User: The target is the bacterial RNA-binding protein KhpA: MKELVEKIVQALVDYPEEVRVREIEGPRTNIVEIRVSKPDIGKLIGRAGKNISALRIIVAGAGKGRRYMVEVVEEDRPLSQERQSQEDRNQETD

The starting antibody Fv, with heavy (HC) and light (LC) chains each numbered sequentially: VH: QVQLQQSGAELMKPGASVKISCKSTGYISTISFMEWIKQRPGHGLEWIGEINPGYGVTNYNEKFKGKATFTADTSSNTAYMQLSSLTFEDSAVYYCARSEGPSTLGAMAYWGQGTSVTVSS VL: DIVMTQSPSSLSASLGGRVTITCKASQDVLRYVGWYQHRPGKGPRLLIHYASKLQPGIPSRFSGGGSGRDYSFNISNLEPEDIATYYCLQLIGDSTFGGGTKLEIK

Computed backbone of the complex, before any changes:
């Protein structure tokens, strides 16, 4: 799933070299976290969230009955990667 | 508009099995899950597990493994839960709910009306 | 299992008032929390998903928020149809509900 999502997201953004995808496998649910450069967040999400919604549909179909949750993760520290606490992250994007 | 219609109330004896149906009025996509939830009288909601009807993939709460069995018939848009070896603790209202990943990130957007199961000697 | 500790277990409030319900998870649930309304004699209804996203057709007087382990749910301008039991639900593990909050309106 990670490689598929990487290729799709790289095609949507201006800085494909900055795309990072992490897949977290669980016993019930797989989580796919997507990081892109800050200027590219809007391109990934798309107007009214249409791009991210389409990506979630594709991932769900490719998952062949496995539950996938796909989320865009925003980081404010592009040069020094330190994972912020969950209270510091805003998950809501346009 | 999706609506979920559950089968009627059941009065059962200990040791028996019961099968509850949940029929969707709308198309069940291959990305949807049918969830099953238990509520004993005076208690809260408890997740039993889920089935993806399109692929037949199931996930059970460990507490209900061996108690509940999920099946689905996509041609009739109906999911089923069988409860085996009934005891008094299985007396509850059982709900089906449909979750869809893309629009609600796995939240249970549509709910059935509930099916009452009473186990008594 | 991820435990969702919901508070309070019951509330009594006046019409037009405001109430707050909280859920604390035993671990980070990454905002995969929904809030559900269960009116007597009806099936539950999804109000809010992903901690803060309001479902279509749900009045804006319902709201939610939080992150990590700590989540909140608010009802403003209370109306008689808000008499119900409310539940949080986490979705990232085997799904677990909070214990519920019974809301009564005077």
């Amino acid at each position: 799933m990670k490689e598929l999502v990487e290729k799709i997201v790289q095609a949507l953004v201006d800085y494909p070299e900055e795309v990072r995808v992490r897949e977290i496998e669980g016993p019930r649910t797989n989580i796919v976290e997507i990081r892109v450069s800050k200027p590219d967040i809007g391109k990934l999400i798309g107007r009214a969230g249409k791009n991210i919604s389409a990506l979630r549909i594709i991932v769900a179909g490719a998952g062949k009955g496995r539950r996938y949750m796909v989320e865009v993760v925003e980081e404010d520290r592009p040069l020094s990667q330190e994972r912020q606490s969950q209270e510091d992250r805003n998950q809501e994007t346009d | 508009q999706v609506q979920l219609q559950q089968s009627g109330a059941e009065l059962m004896k200990p040791g028996a099995s019961v099968k509850i149906s949940c029929k969707s009025t709308g198309y069940i996509s291959t990305i949807s899950f049918m969830e099953w939830i238990k509520q004993r009288p005076g208690h809260g909601l408890e997740w039993i597990g889920e089935i993806n009807p399109g692929y037949g993939v199931t996930n059970y709460n460990e507490k209900f493994k061996g108690k509940a069995t999920f099946t689905a018939d996509t041609s009739s848009n109906t999911a089923y839960m069988q409860l085996s070896s009934l005891t008094f603790e299985d007396s509850a209202v059982y709900y089906c709910a449909r979750s869809e990943g893309p629009s609600t990130l796995g939240a249970m957007a549509y709910w059935g009306q509930g099916t009452s199961v009473t186990v008594s000697s | 299992d991820i435990v969702m500790t919901q508070s309070p277990s019951s509330l009594s409030a006046s019409l037009g008032g405001r109430v707050t319900i909280t859920c604390k998870a035993s671990q980070d649930v990454l905002r995969y929390v929904g809030w559900y309304q269960h009116r007597p004699g009806k099936g539950p209804r999804l109000l809010i998903h992903y901690a803060s996203k309001l479902q279509p057709g749900i009045p804006s007087r319902f709201s939610g928020g939080g992150s990590g382990r700590d989540y909140s749910f608010n009802i403003s301008n209370l109306e008689p149809e808000d008499i119900a039991t409310y539940y949080c639900l986490q979705l990232i593990g085997d799904s677990t509900f909070g214990g519920g909050t019974k809301l009564e309106i005077k």

Advisor: All structures and binding changes here are a computational model's predictions for each variant, not measurements.

User: Would you expect HC Y55T to destabilise the binder–target complex?

Advisor: Yes, the complex is likely destabilised. In the parent, currently the starting design, this CDR-H2 tyrosine rests against target loop residues K64 and G65. The much smaller threonine holds no lasting contact. As the binder moves, HC N52 leaves target G65 and HC N59 leaves target R28. New contacts between the LC framework and the target's tail apparently don't compensate.

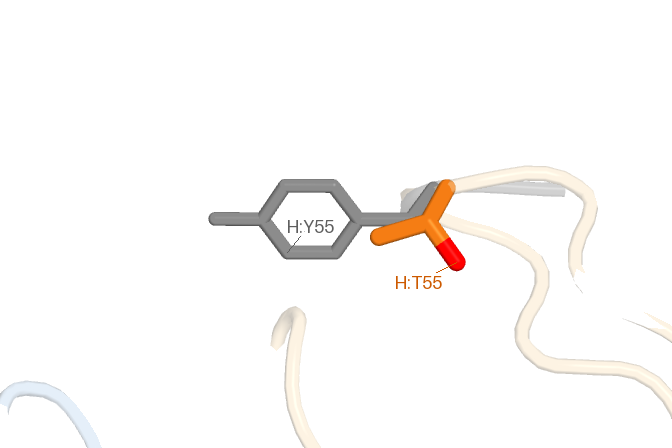
HC Y55T, with the old binder overlaid on the new pose, the old side chain gray and the new one orange, and no target residue (blue in close-ups) near enough to draw. Only one of the repeated predictions is pictured each time, with dashes for its possible hydrogen bonds; the text counts only contacts that most of the models share.

User: Compare HC Y55Q with the parent: which binds more tightly?

Advisor: The parent is predicted to. Glutamine hydrogen-bonds to the backbone of target G65 but gives up the tyrosine's packing. The binder shifts, gaining contacts with target I57 and I24, while HC N52 again loses target G65. A hydrogen bond seems a poor trade for a flat ring lying against the loop.

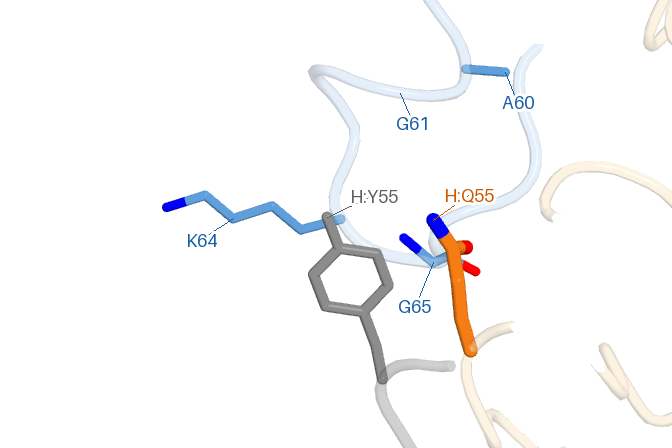
HC Y55Q with target A60, G61, K64 and G65.

User: Quick question: does HC Y55I make it bind better?

Advisor: No, it is predicted to bind worse. Isoleucine is hydrophobic, yet keeps no stable hold on target K64 or G65, which suggests that the ring's shape and reach matter. In the altered pose, HC N52 loses target G65, and target R28 swaps its salt bridge with HC E35 for one with LC D94.

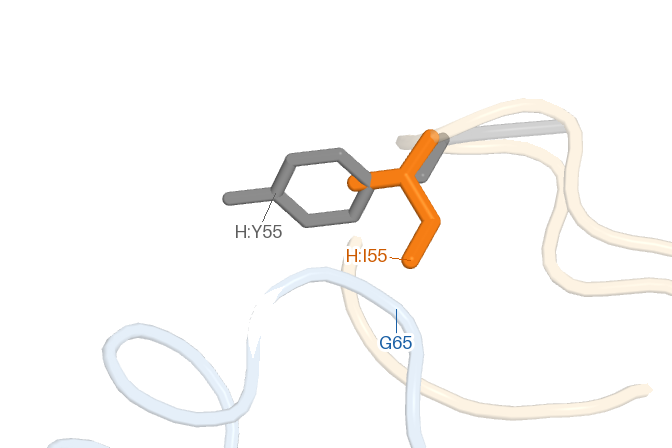
HC Y55I near target G65, with the old binder overlaid on the new pose.

User: What's the verdict on HC V57L?

Advisor: Neutral, with predicted binding about unchanged. This CDR-H2 valine sits against target G65. The longer leucine keeps that contact and reaches target R66, while HC N52 gains a hydrogen bond to the target's G65 backbone. There is apparently room for a larger side chain, but no clear reward, so valine stays.

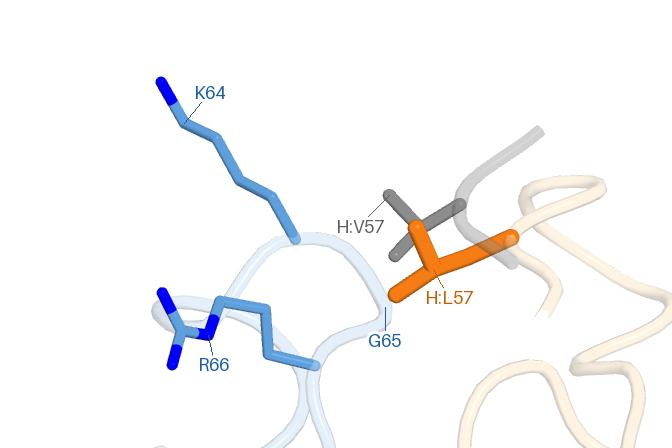
HC V57L with target K64, G65 and R66.

User: Claim: LC I92P is a better binder than the parent. Agree or disagree?

Advisor: Disagree; it is predicted to be about equal. The CDR-L3 isoleucine only grazes target T29, and proline just brushes target T29 and I31. With the binder repositioned, LC L91 meets target M69 and HC E35 loses its salt bridge to target R28. Neither side chain does much at the interface here, which may explain the tolerance.

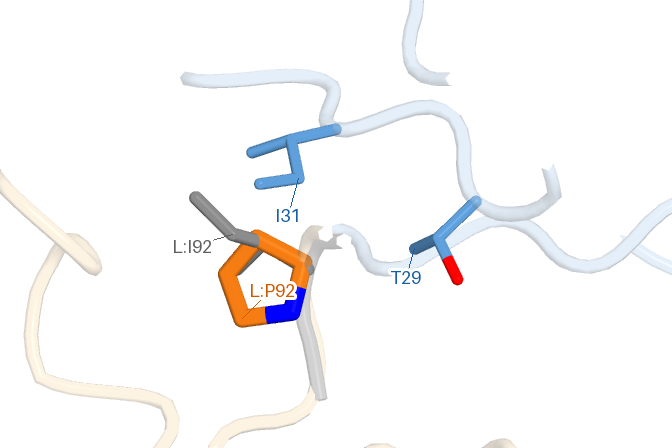
LC I92P near target T29 and I31, with the old binder overlaid on the new pose.

User: Would you expect LC Y50L to destabilise the complex?

Advisor: No, stability likely stays the same. This CDR-L2 tyrosine only skims target E71, and leucine makes no persistent contact. Unlike HC Y55, this ring seems to have little to lose in the current parent.

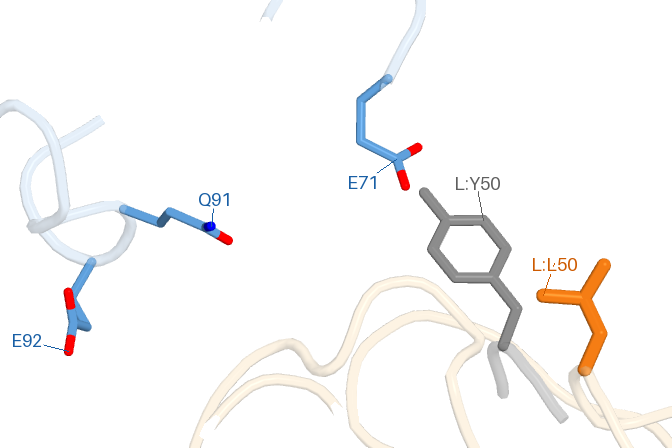
LC Y50L with target E71, Q91 and E92.

User: Which binds more tightly, HC Y55S or the parent?

Advisor: The parent, according to the prediction. Serine only just reaches target G65, where tyrosine covered both it and K64. The binder moves, and although LC L30 finds target I24, HC N52 and HC V57 both lose target G65, and HC S99 loses its hydrogen bond to target R67. Every replacement so far has also cost the HC N52 contact, so the ring probably helps seat its neighbours.

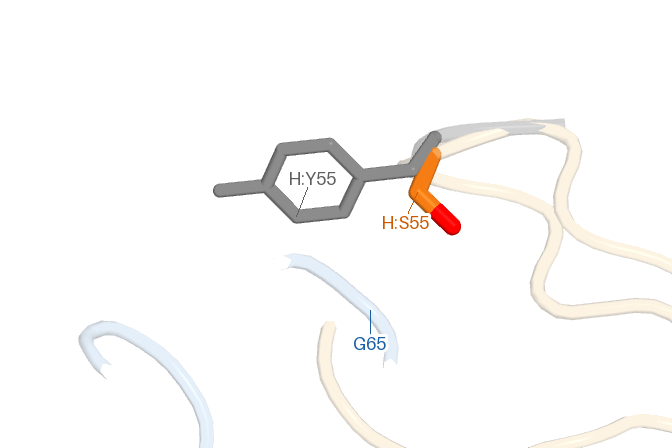
HC Y55S near target G65, with the old binder overlaid on the new pose.

User: Does HC N52Q improve binding?

Advisor: No, predicted binding is far worse. The CDR-H2 asparagine lies against target G65, and with glutamine the binder can't be placed reliably, so there are no new contacts to read. Both side chains end in an amide, so the extra length may crowd the fit against the target's loop or disturb CDR-H2 itself.

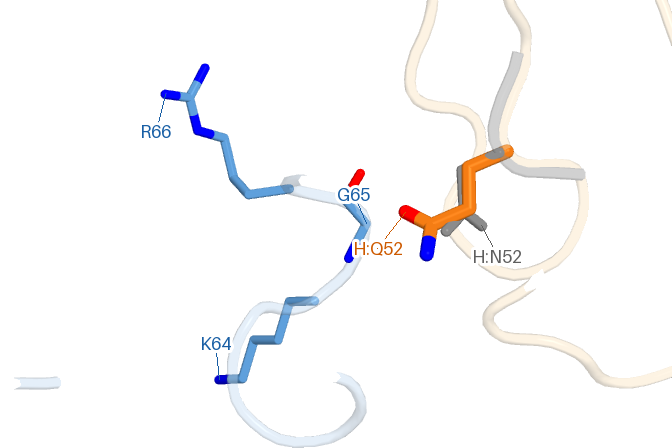
HC N52Q overlaid on the parent's pose, with target K64, G65 and R66.

User: What's the verdict on HC F33Y + LC S95Y?

Advisor: Neutral; binding is predicted to stay about level. At HC 33, in CDR-H1, tyrosine lies against target R67 as phenylalanine did. At LC 95, in CDR-L3, tyrosine keeps serine's hydrogen bond to target R28, leans on that arginine and also bonds to target R67. CDR-H3 gains hydrogen bonds to target V70 and E71, but HC I31, E35 and N52 lose target A60, R28 and G65, respectively. Gains and losses may cancel, and neither edit is kept.

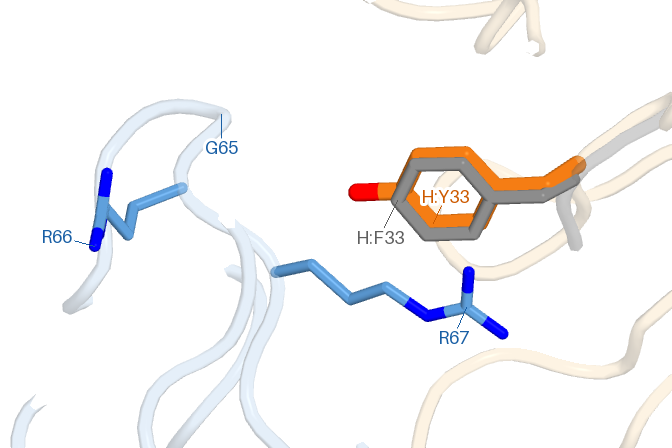
HC F33Y near target G65, R66 and R67, with the old binder overlaid on the new pose.

User: Claim: HC F33L + LC R31N binds better than the parent. Agree or disagree?

Advisor: Disagree; it is predicted to bind far worse, with no trustworthy placement on the target. In the parent, HC F33 rests on target R67, and LC R31, in CDR-L1, forms a salt bridge with target E92. Leucine lacks the aromatic face that suits arginine, and asparagine lacks the charge. Either loss, or both, could be responsible.

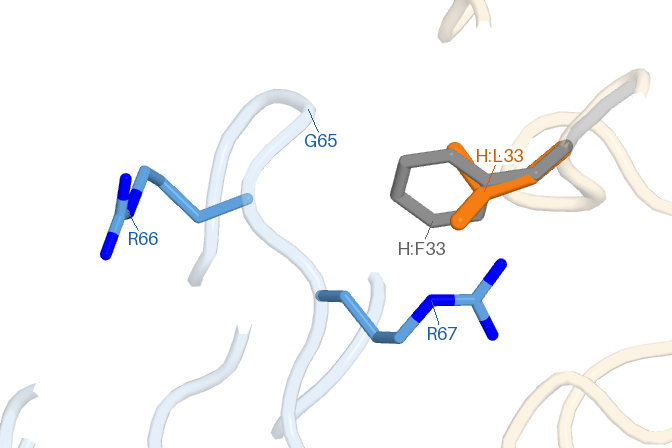
HC F33L overlaid on the parent's pose, with target G65, R66 and R67.

User: Would you expect HC A109E + LC L91S to destabilise the complex?

Advisor: No, the complex is likely stabilised, and this becomes the parent. HC 109, in CDR-H3, has no lasting target contact as alanine or glutamate. LC L91, in CDR-L3, hydrogen-bonded to target R28 through its backbone, whereas serine only grazes target R28 and M69. As the binder resettles, HC E50 moves its packing from target R28 to R67, HC P102 gains target A60, and LC Y32 hydrogen-bonds to target E71. The benefit may be indirect, and neither edit can be credited alone.

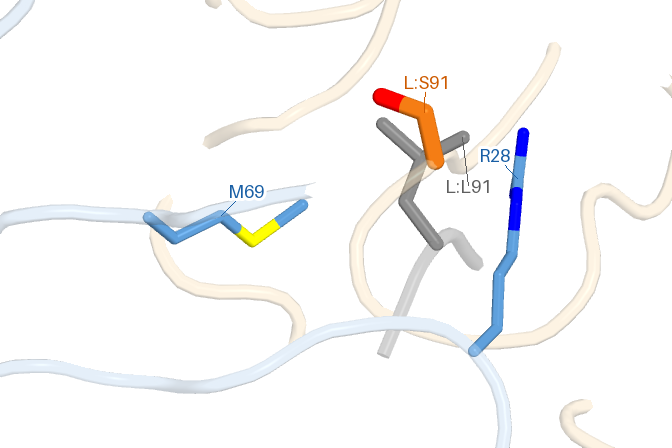
LC L91S with target R28 and M69.

User: Compare HC F33Y + HC P102S with the new parent: which binds more tightly?

Advisor: The parent, by a wide predicted margin. The variant finds no dependable binding position. In the parent, HC F33 meets target R67, while HC P102, in CDR-H3, nestles against R56, I57 and A60 on a target helix. Serine offers less nonpolar surface and a looser backbone. HC F33Y appeared in a neutral pair earlier, so suspicion falls on HC P102S, though this round doesn't isolate it.

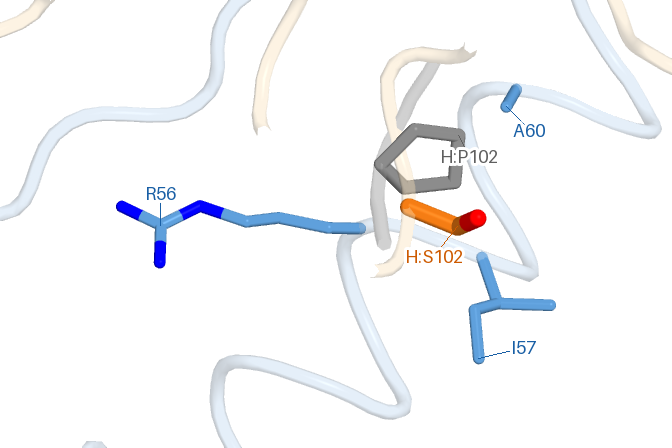
HC P102S overlaid on the parent's pose, with target R56, I57 and A60.

User: Does HC S99D make it bind better?

Advisor: Yes, predicted binding goes up. The CDR-H3 serine hydrogen-bonded to target R67, and aspartate turns that into a salt bridge. Pairing a short, negatively charged side chain with the arginine plausibly explains the gain, even though HC E50 stops packing against it. HC S99D joins the parent.

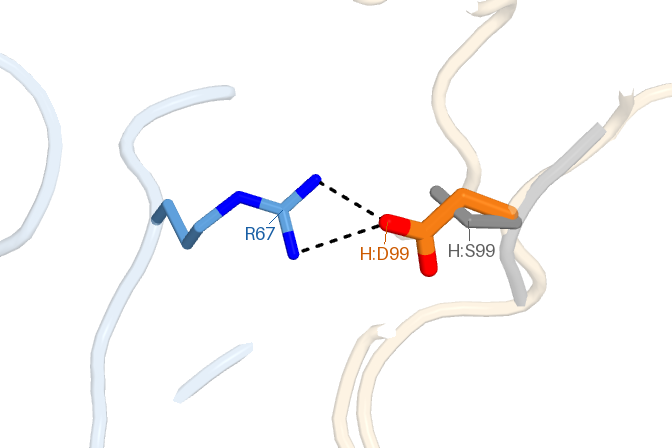
HC S99D and target R67, with the old binder overlaid on the new pose.

User: What's the verdict on LC S95N?

Advisor: Neutral, with no clear change in predicted binding. Serine's hydrogen bond to target R28 gives way to a glancing contact, and HC E35 loses its salt bridge to the same arginine. The contacts don't explain why this costs so little. The parent keeps serine.

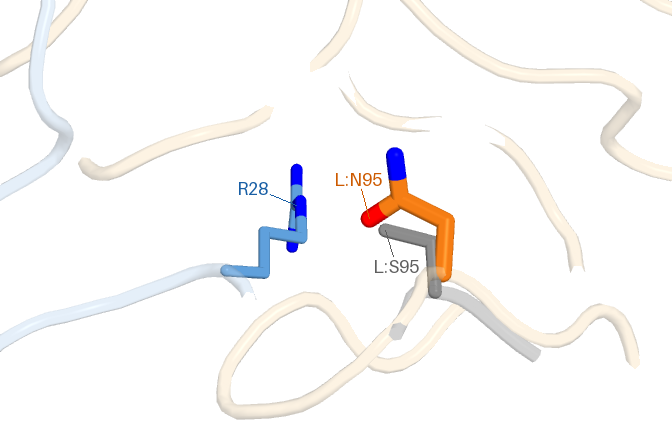
LC S95N with target R28.

User: Claim: HC S103I is a better binder than the parent. Agree or disagree?

Advisor: Agree, it is predicted to bind better, and the edit is carried forward. This CDR-H3 serine had no consistent contact, while isoleucine lightly touches target I57 and the binder adjusts its position. A nonpolar side chain suits that spot on the helix, but so faint a contact hardly explains the gain. An effect on the loop's shape is also possible.

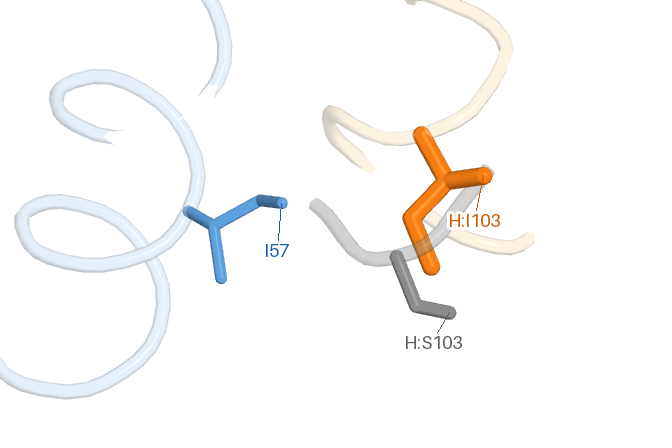
HC S103I with target I57.

User: Would you expect HC P102V to destabilise the complex?

Advisor: Yes, it is likely destabilised, and severely. Valine meets target R56, I57 and A60 just as proline does, so the contacts don't account for the drop. Proline's ring restricts the backbone and may hold CDR-H3 in a suitable shape, which would also fit the result for the pair containing HC P102S.

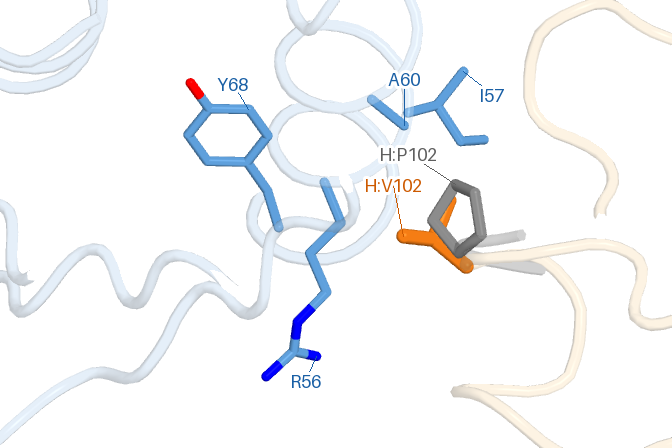
HC P102V with target R56, I57, A60 and Y68.

User: Which design comes out best overall?

Advisor: The one carrying HC S99D + HC S103I + HC A109E + LC L91S. It is predicted to bind far better than the starting design, with a confidently modelled interface.

Its sequence is: VH: QVQLQQSGAELMKPGASVKISCKSTGYISTISFMEWIKQRPGHGLEWIGEINPGYGVTNYNEKFKGKATFTADTSSNTAYMQLSSLTFEDSAVYYCARDEGPITLGAMEYWGQGTSVTVSS VL: DIVMTQSPSSLSASLGGRVTITCKASQDVLRYVGWYQHRPGKGPRLLIHYASKLQPGIPSRFSGGGSGRDYSFNISNLEPEDIATYYCLQSIGDSTFGGGTKLEIK

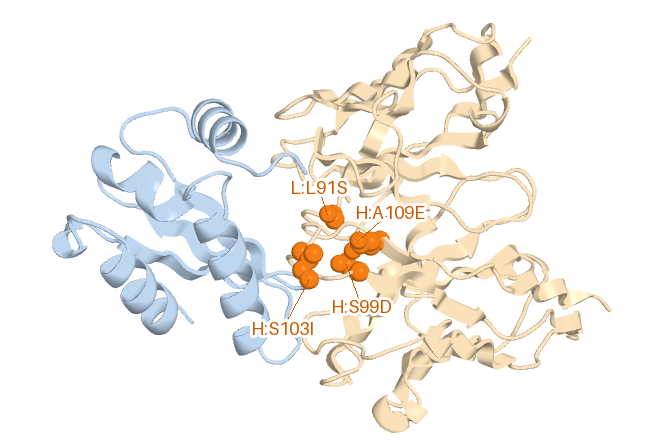
The whole final complex, with the target pale blue, the binder pale orange and side chains that differ from the start as orange spheres.

User: What does this target want from a binder?

Advisor: The predictions favor acidic and aromatic side chains around the target's loop arginines R28 and R67. HC E35 and E50 form salt bridges with both, and HC D99 adds one to R67. HC F33 lies against target R67, and HC W47 against target R28.

At target K64 and G65, they favor tyrosine at HC 55 and the short amide of HC N52, with valine or leucine at HC 57. Against the target helix bearing R56, I57 and A60, they favor proline at HC 102 beside isoleucine at HC 103. HC E109 and LC S91 are supported only as a pair. In the best design, LC Y32 also engages target M69 and E71, though it was never varied.

The changes to avoid are replacing the HC Y55 ring with a smaller polar or aliphatic side chain, lengthening HC N52, substituting HC P102, and combining HC F33L with LC R31N. The edits tried at LC 50, 92 and 95 are tolerated but bring no predicted gain.